Student: The target is the molecular chaperone TorD from Planctomycetota: MQETLNKVCQRADSYKFMSECYYLPDEELIQKVADIAQTNQFFAELCNCILSGFELESLKIDYTQLFVGPFKLLAPPYGSVYFEDGRIMGESTIDVRNWYEKEGLDVIIKDAPDHIAMELEFMYYLIAKQTQATNEGNLQDIQLYQQKQKSFLYVHLARWLPKFAEKVQKNAQTEFYKKLARLTEIFVQKDLDAYASLDTQQWG

The starting nanobody, numbered sequentially, is: QVQLQESGGGLVQAGGSLRLSCAASGSIFFSGQMGWYRQAPGKQREFVAISNIFFRSLAGSVKGRFTISRDNAKNTVYLQMNSLEPEDTAVYYCNVIKDSVEYWGQGTQVTVSA

This is the structural model for those sequences.
């Protein structure tokens, strides 16, 4: 896939924004949703959810019942749940940690490595490395980081995201999380489609 | 706007330790990136360490000797520097990336005597 530097940066910003949306919401997130609607039409309908007057506390309640607990999670935000018959910390979790370690990233948060926010953040990291390689004129590294993005989407993030998004859309109490999940799925699938013909490694 | 205040630099003998701090004014959302770079006299600025809420990474030349940590409630990043060598002598700069905008501190001098 050939991209201009501006498109690469916009794609990176989108992954970072989506990552931020999948952790406990606060006033800063509300402001960021409003801000991004001015510069990125793909996410504009999230702004409409904010502008229609719902409260931050409603978002926190919905976030908690969907993703945190304490009892039954309605849409557990971990890849292994959707690969490994509902289990957190499965074999796919270990593989995701290995992906991070191969990039020199040490996981420092006390949560599973395959949490959707972390996998989205990892895509942001890989795209940032592609941007760095572009600025340095390093064609081999540009191709390397593009291949890593394709492989990670194919093996992990894009593979489990449809099932996750379905659960969020069915169980969310707020329009914000319903639309966020749908937009996340659409965005990631378009990104995978741009790469899918060149790397066919399959999760087994 | 993000404004950065570094502290903790100084003079130390080889083998010693220092701890640098960088406090950011303004709100840094939980996924903002904070880090450290350094510039020795006559050399280009080089990467030392970065951290966000999920991940950290250190330059190979300092791995095992330096540690980066973060206090998100205080918008502060720390660089613990152990087993310091004269080659670590440099001005150390705090860096923050938020919303694709880079912010830099004024720098703090670290001098390691033989």
């Amino acid at each position: 896939m050939q991209e201009t530097l501006n498109k690469v940066c916009q794609r990176a910003d989108s992954y970072k924004f989506m990552s931020e949306c999948y952790y406990l919401p606060d006033e800063e997130l509300i402001q960021k949703v409003a801000d991004i609607a001015q510069t990125n039409q793909f996410f504009a309908e999230l702004c409409n959810c904010i502008l229609s007057g719902f409260e931050l506390e409603s978002l926190k309640i919905d976030y908690t019942q969907l993703f945190v607990g304490p009892f039954k999670l309605l849409a557990p935000p971990y890849g292994s749940v959707y690969f490994e018959d509902g289990r957190i910390m499965g074999e796919s979790t270990i593989d995701v940690r290995n992906w991070y370690e191969k990039e020199g990233l040490d996981v420092i948060i006390k949560d599973a490595p395959d949490h959707i926010a972390m996998e989205l953040e990892f895509m942001y990291y890989l795209i940032a490395k592609q941007t760095q390689a572009t600025n340095e004129g390093n064609l081999q590294d540009i191709q390397l980081y593009q291949q890593k993005q394709k492989s990670f989407l194919y093996v992990h993030l894009a593979r489990w995201l449809p099932k996750f998004a379905e659960k969020v859309q069915k169980n969310a109490q707020t329009e914000f999380y319903k639309k966020l999940a749908r937009l996340t799925e659409i965005f990631v699938q378009k990104d995978l489609d741009a790469y899918a013909s060149l790397d066919t490694q399959q999760w087994g | 706007q993000v404004q950065l205040q570094e502290s903790g630099g100084g003079l130390v003998q080889a083998g010693g330790s220092l701890r640098l701090s960088c406090a950011a004014s303004g709100s840094i959302f939980f996924s903002g990136q904070m880090g450290w770079y350094r510039q020795a006299p006559g050399k280009q600025r080089e990467f030392v360490a970065i951290s966000n809420i999920f991940f950290r990474s250190l330059a190979g030349s300092v791995k095992g000797r330096f540690t980066i940590s973060r206090d998100n409630a205080k918008n502060t990043v720390y660089l613990q520097m152990n087993s310091l060598e004269p080659e670590d002598t440099a001005v150390y700069y705090c860096n923050v990336i938020k919303d694709s905008v880079e912010y830099w501190g004024q720098g703090t001098q670290v001098t390691v005597s033989a």

Tutor: However plausible they look, all the structures and binding effects here are computed rather than measured.

Student: The first step is p.Ser31Arg in the binder's CDR1, where serine only grazes the target's Lys16 and Glu20. Is predicted binding improved?

Tutor: Yes, an improvement, and it becomes the current lead. Arg31 forms a salt bridge with the target's Asp26 and lies against Glu28. Its length and positive charge probably suit this acidic patch.

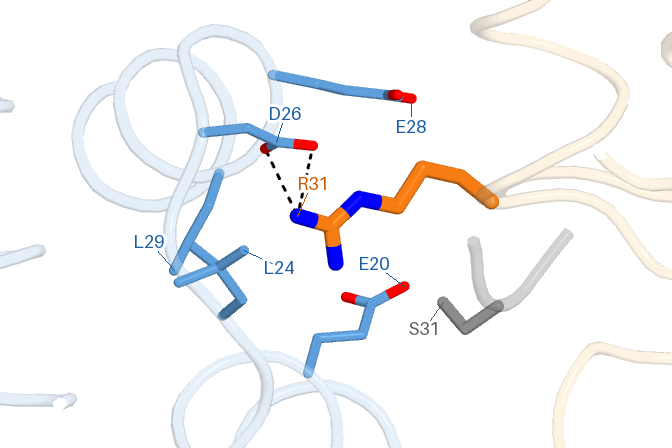
The old binder overlaid on the p.Ser31Arg pose, with the old side chain gray, the new one orange, and target residues including Asp26 and Glu28 blue. Only one of the repeated predictions is pictured each time, with dashes for its possible hydrogen bonds; the discussion ignores those that don't recur across predictions.

Student: Next is p.Phe54Leu + p.Arg56Gln in CDR2. Phe54 nestles among the target's Tyr23, Ile109, Ala117, Met118 and Glu121, and bonds backbone to backbone with Ile108. Arg56 touches Ile108 and holds Asp106 by backbone and salt bridge. True or false: the predictions favor this variant over the current lead.

Tutor: False; they strongly disfavor it. No reliable pose emerges. Leucine may fill the pocket poorly, but the mutations aren't tested separately.

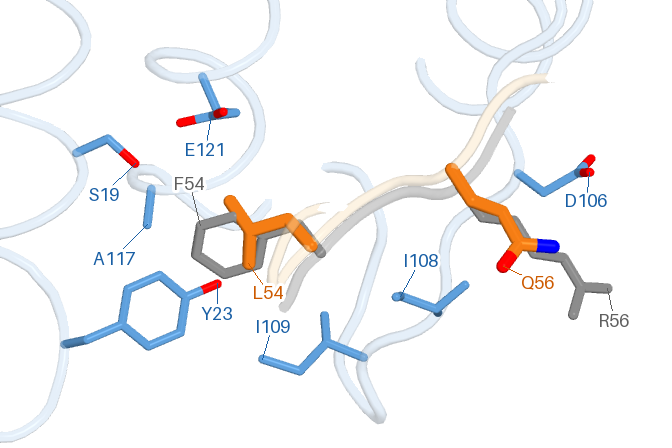
p.Phe54Leu + p.Arg56Gln, with the target's Tyr23, Asp106 and Ile108.

Student: Take p.Asn52Asp + p.Ile53Tyr + p.Phe54Leu. Asn52 hydrogen-bonds to the target's Glu121, Ile53 touches Tyr23, and Phe54 occupies its pocket. Does this retain less predicted affinity?

Tutor: Yes, far less, again without a trustworthy pose. The shared Leu54 is a suspect, though Asp52 could also repel the target's Glu121.

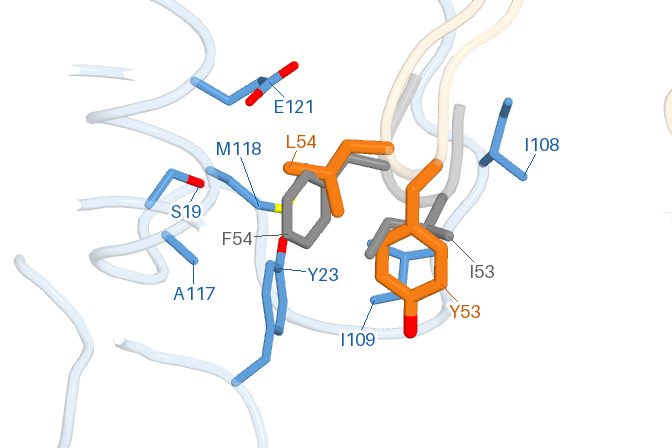
p.Phe54Leu and p.Ile53Tyr, with the target's Tyr23, Ile109 and Met118.

Student: Now p.Arg31Gly + p.Gly32Val + p.Asn52Leu. Arg31 pairs with the target's Asp26, Gly32 has no steady contact, and Asn52 bonds to Glu121. True or false: this is modelled to bind less tightly.

Tutor: False; it is modelled to bind more tightly and becomes the current lead. The pose shifts. Gly31's backbone bonds to the target's Lys16, Val32 skims Lys16 and Tyr124, and Leu52 rests against Glu121, Tyr124 and Tyr125. The binder's Gln33 also engages Tyr124, while its Arg56 loses the salt bridge. Leucine plausibly suits those aromatic rings, but no mutation earns the credit alone.

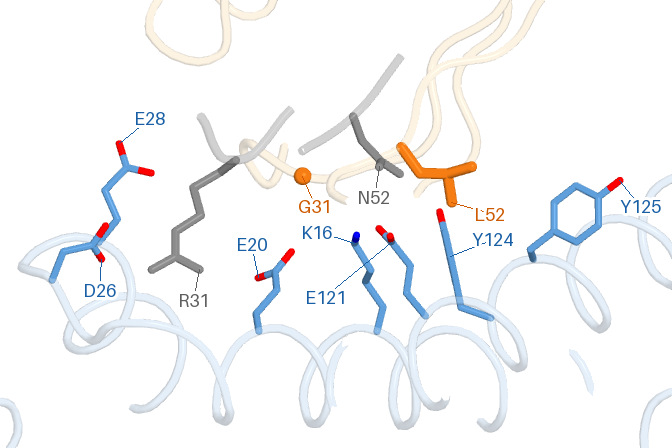
p.Arg31Gly and p.Asn52Leu, with the target's Lys16, Glu121, Tyr124 and Tyr125.

Student: What about p.Phe54Arg? Besides its pocket contacts, Phe54 now has a backbone bond to the target's Glu121. Does computed binding improve?

Tutor: No; it is neither better nor worse, so Phe54 stays. Arginine keeps most pocket contacts, bonds to the target's Ser19 and forms salt bridges with Glu20 and Glu121. Losing Tyr23 and approaching the positive Lys16 may cancel those gains.

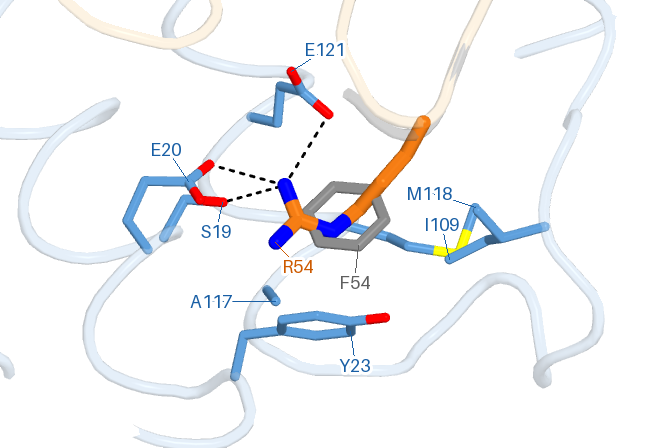
p.Phe54Arg, with the target's Ser19, Glu20, Met118 and Glu121.

Student: Then p.Ile53Asp + p.Ile97Asp. Ile53 touches the target's Glu20, and Ile97, in CDR3, covers Ala128 and Gln132. Their backbones bond to Glu121 and Tyr124, respectively. True or false: this should favor binding.

Tutor: False; it is predicted to disfavor binding. Asp53 pairs with the target's Lys16 but sits near the negative Glu20 and Glu121, while Asp97 merely brushes Tyr124. Repulsion and lost nonpolar contact may both contribute.

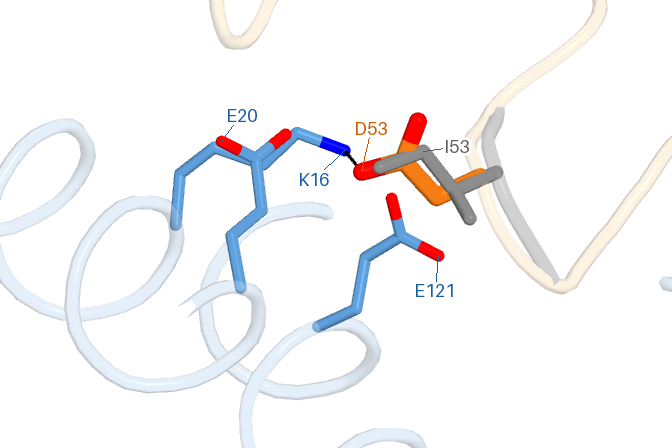
p.Ile53Asp, with the target's Lys16, Glu20 and Glu121.

Student: Consider p.Gly31Asp + p.Gln33Phe + p.Asp99Arg. Gly31 bonds to the target's Lys16, Gln33 bonds to and touches Tyr124, and Asp99 is near the like-charged Asp13. Is less affinity expected?

Tutor: Yes, less is expected. Phe33 meets the target's Tyr124, Tyr125 and Ala128, but Asp31 and Arg99 make only glancing contacts. The backbone bonds at binder positions 31 and 33 disappear, as do Glu102's bonds to the target's Gln132 and Asn135, perhaps outweighing the added packing.

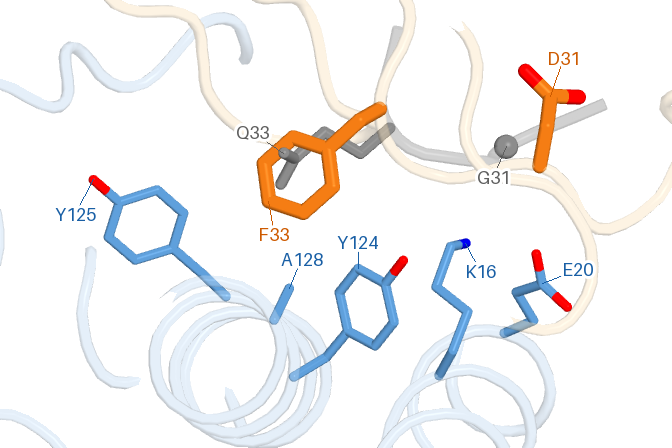
p.Gln33Phe and p.Gly31Asp, with the target's Lys16, Tyr124 and Tyr125.

Student: Next, p.Val32Ile + p.Leu52Phe + p.Ser100Lys. Val32 skims the target's Lys16 and Tyr124, Leu52 touches Glu121 and both tyrosines, and Ser100 touches Cys9. True or false: predicted binding is weaker.

Tutor: True, much weaker. Lys100 gains a salt bridge with the target's Asp13, but Ile32 has no lasting contact and Phe52 loses Glu121. The pose moves, breaking bonds to Tyr124 and Gln132. The larger side chains may not fit the current lead's seating.

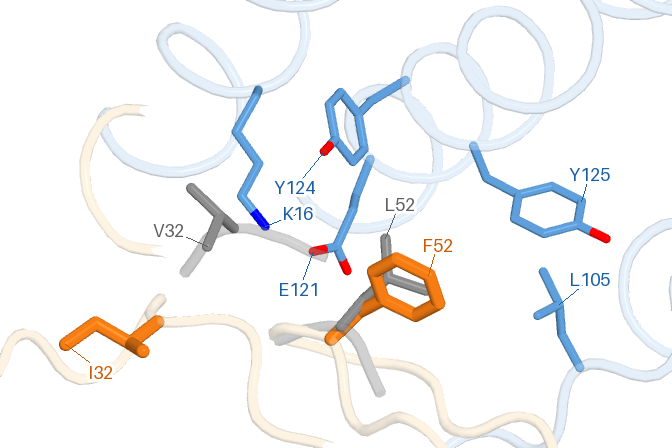
p.Leu52Phe and p.Val32Ile, with the target's Glu121, Tyr124 and Tyr125.

Student: And p.Gly31Tyr alone, where glycine offers just its backbone bond to the target's Lys16? Is that a predicted improvement?

Tutor: No, a regression. Tyr31 keeps the bond and reaches the target's Glu20, but the binder's Gln33 stops packing against Tyr124, and its Tyr37 and Ile97 lose Gln132. Although arginine helped here in the earlier pose, a ring may unsettle this one.

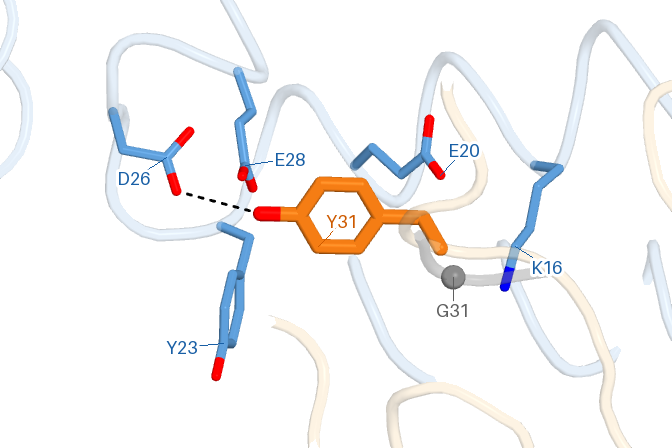
p.Gly31Tyr, with the target's Lys16 and Glu20.

Student: Now p.Leu52Val + p.Phe54Glu. Leu52 spans the target's Glu121, Tyr124 and Tyr125, and Phe54 fills the pocket. True or false: the predictions favor this.

Tutor: False; they heavily disfavor it. The pose shifts, Val52 loses the target's Tyr125, and Glu54 keeps its backbone bonds but no longer packs against Ala117 or Glu121. An acid probably suits this acid-rimmed pocket less than arginine does, though the shorter valine may share the blame.

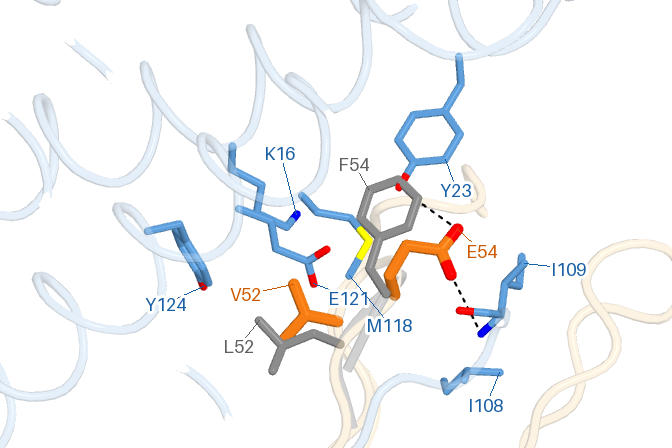
p.Phe54Glu and p.Leu52Val, with the target's Tyr23, Met118, Glu121 and Tyr124.

Student: What of p.Arg56Gln + p.Ser100Asp? Arg56 touches the target's Ile108 and bonds backbone to backbone with Asp106, while Ser100 touches Cys9. Does this retain less computed affinity?

Tutor: No, it holds more and becomes the current lead. Gln56 preserves both contacts, and Asp100 bonds to the backbone of the target's Ala12. That bond may explain the gain, though it isn't isolated. Arginine's charge was probably expendable once its salt bridge had gone.

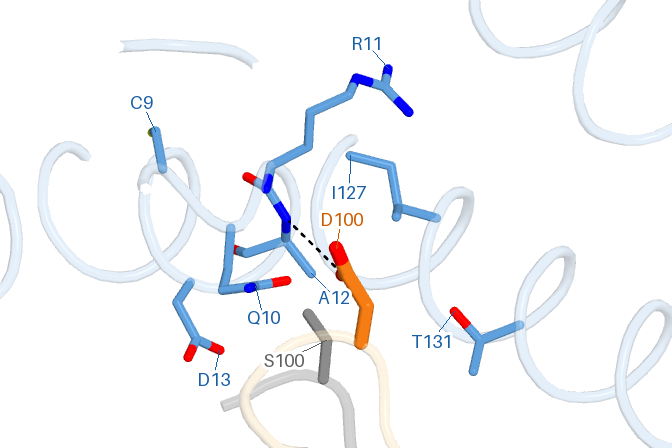
p.Ser100Asp, with the target's Cys9, Ala12 and Asp13.

Student: Take p.Ile53Arg + p.Asp99Gly. Ile53's backbone bonds to the target's Glu121, and Asp99's to Asp13, despite their like charges. True or false: modelled binding loosens.

Tutor: False; it is roughly equal, and the current lead stays. Both backbone bonds survive. Arg53 touches the target's Tyr23 and pairs with Glu20, but its proximity to the positive Lys32 may offset that.

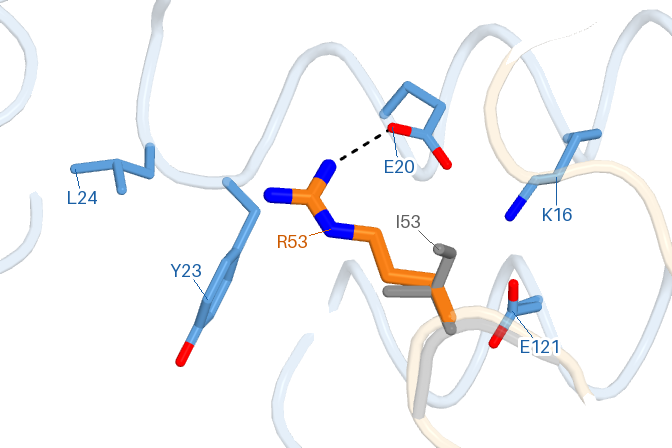
p.Ile53Arg, with the target's Glu20, Tyr23 and Glu121.

Student: Then p.Phe55His + p.Ser57Thr. Phe55 sits among the target's Tyr100, Leu105, Val107, Met118, Glu121 and Phe122, and Ser57 bonds to Gly104's backbone. Does predicted binding improve?

Tutor: No, it regresses sharply, with no dependable pose. Histidine is smaller and more polar, probably a poor match for this greasy pocket, although threonine's extra methyl could matter too.

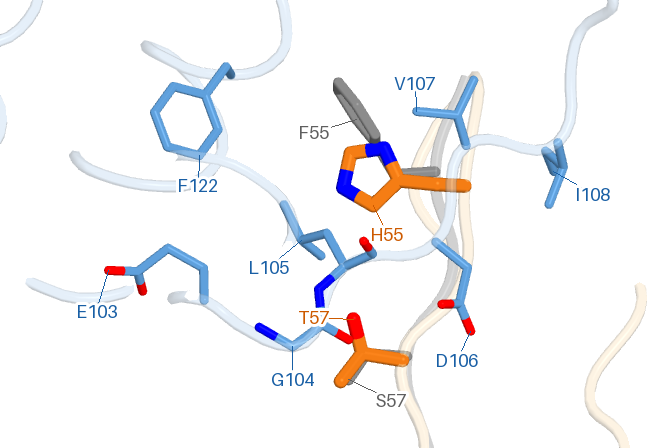
p.Phe55His + p.Ser57Thr overlaid on the earlier design's pose, with the target's Gly104, Leu105, Val107 and Phe122.

Student: Next is p.Gln56Glu, where glutamine touches the target's Ile108 and shares a backbone bond with Asp106. True or false: this should favor binding.

Tutor: False; predicted binding is essentially unaffected, so Gln56 stays. Glutamate keeps both contacts, suggesting that charge matters little here in this pose.

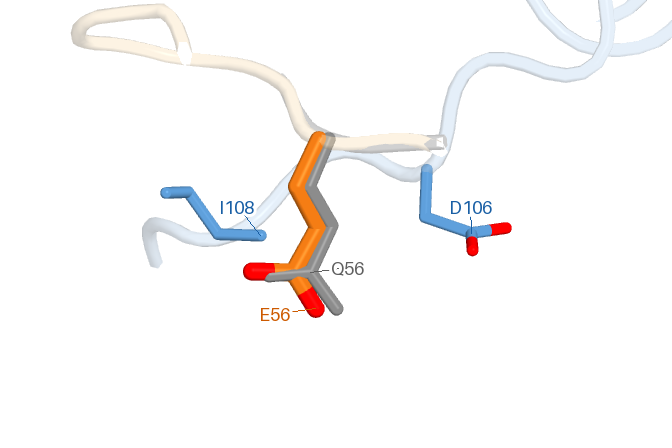
p.Gln56Glu, with the target's Asp106 and Ile108.

Student: How about p.Phe29Ser in CDR1, where the ring leans on the target's Asp13? Is less affinity expected?

Tutor: No, about the same, and Phe29 is kept. Ser29 only brushes the target's Lys32 and Asp35, while the binder's Gly31 switches its bond from Lys16 to Glu20. The ring seems to contribute little.

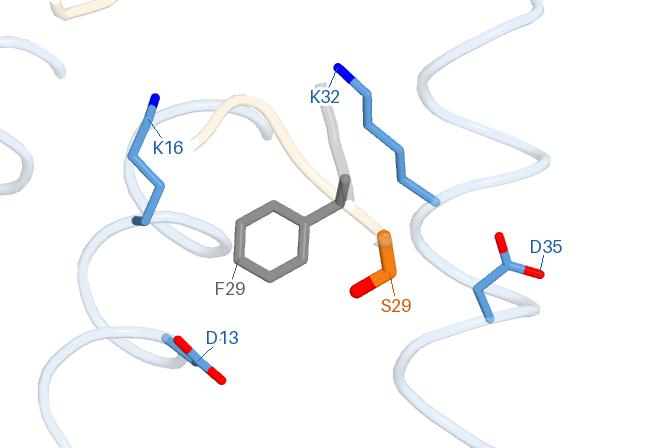
p.Phe29Ser, with the target's Asp13, Lys32 and Asp35.

Student: Now p.Gln33Ser + p.Gln56Val + p.Val101Thr. Gln33 engages the target's Tyr124, Gln56 meets Asp106 and Ile108, and Val101 grazes Thr131. True or false: this is predicted to bind less tightly.

Tutor: True, less tightly. Yet those contacts persist, and Ser33 adds a hydrogen bond to the target's Tyr124. The contacts don't explain this drop.

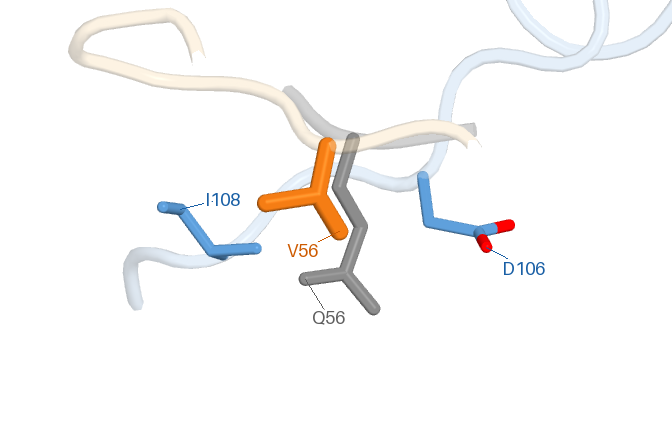
p.Gln56Val, with the target's Asp106 and Ile108.

Student: Consider p.Phe29Asp + p.Phe55Tyr. Phe29 touches the target's Asp13, and Phe55 fills its greasy pocket. Is that a predicted improvement?

Tutor: No, a large regression. Asp29 pairs with the target's Lys32 but lies near the negative Glu28. Tyr55 bonds to Tyr100 and Met118's backbone but loses Phe122. Since position 29 tolerates serine, the buried hydroxyl is the likelier cause, though aspartate's charge may contribute.

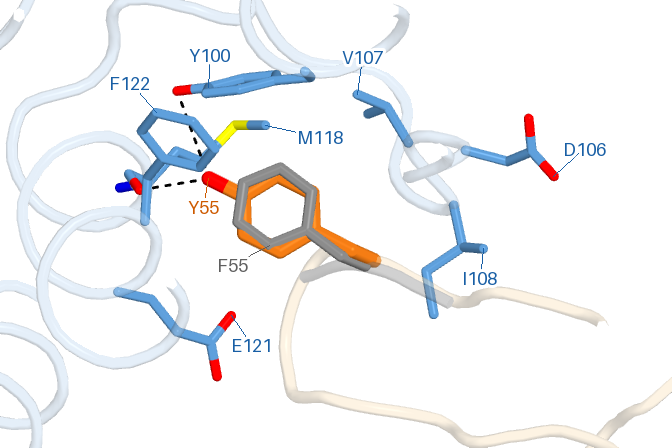
p.Phe55Tyr, with the target's Tyr100, Met118 and Phe122.

Student: Which design comes out best overall?

Tutor: The one carrying p.Ser31Gly + p.Gly32Val + p.Asn52Leu + p.Arg56Gln + p.Ser100Asp, predicted to bind far better than the start, with a confidently modelled interface: QVQLQESGGGLVQAGGSLRLSCAASGSIFFGVQMGWYRQAPGKQREFVAISLIFFQSLAGSVKGRFTISRDNAKNTVYLQMNSLEPEDTAVYYCNVIKDDVEYWGQGTQVTVSA

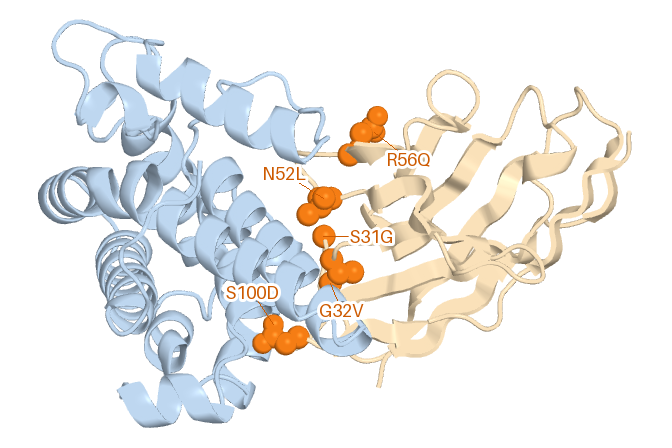
The whole final complex, target pale blue and binder pale orange, with side chains that differ from the start as orange spheres.

Student: So what does this target want from a binder?

Tutor: The predictions favor a hydrophobic CDR2 core: Phe55 in the pocket lined by the target's Tyr100, Leu105, Val107 and Phe122, Phe54 between Tyr23 and Met118, and Leu52 against Tyr124 and Tyr125. Arginine is tolerated at binder position 54, and position 56 accepts glutamine or glutamate, keeping its backbone bond to the target's Asp106.

Around that core, they favor the binder's small Gly31, Gln33 beside the target's Tyr124, nonpolar Ile97 over Ala128, Asp100 bonding to Ala12, and Tyr37 and Glu102 bonding to Gln132.

They disfavor tyrosine at binder position 31. On less certain evidence from combined mutations, they also disfavor polar rings at 55, leucine at 54, resizing Leu52, and acids at 53, 54 or 97. Extra salt bridges do not reliably improve predicted binding, especially when packing is lost in exchange.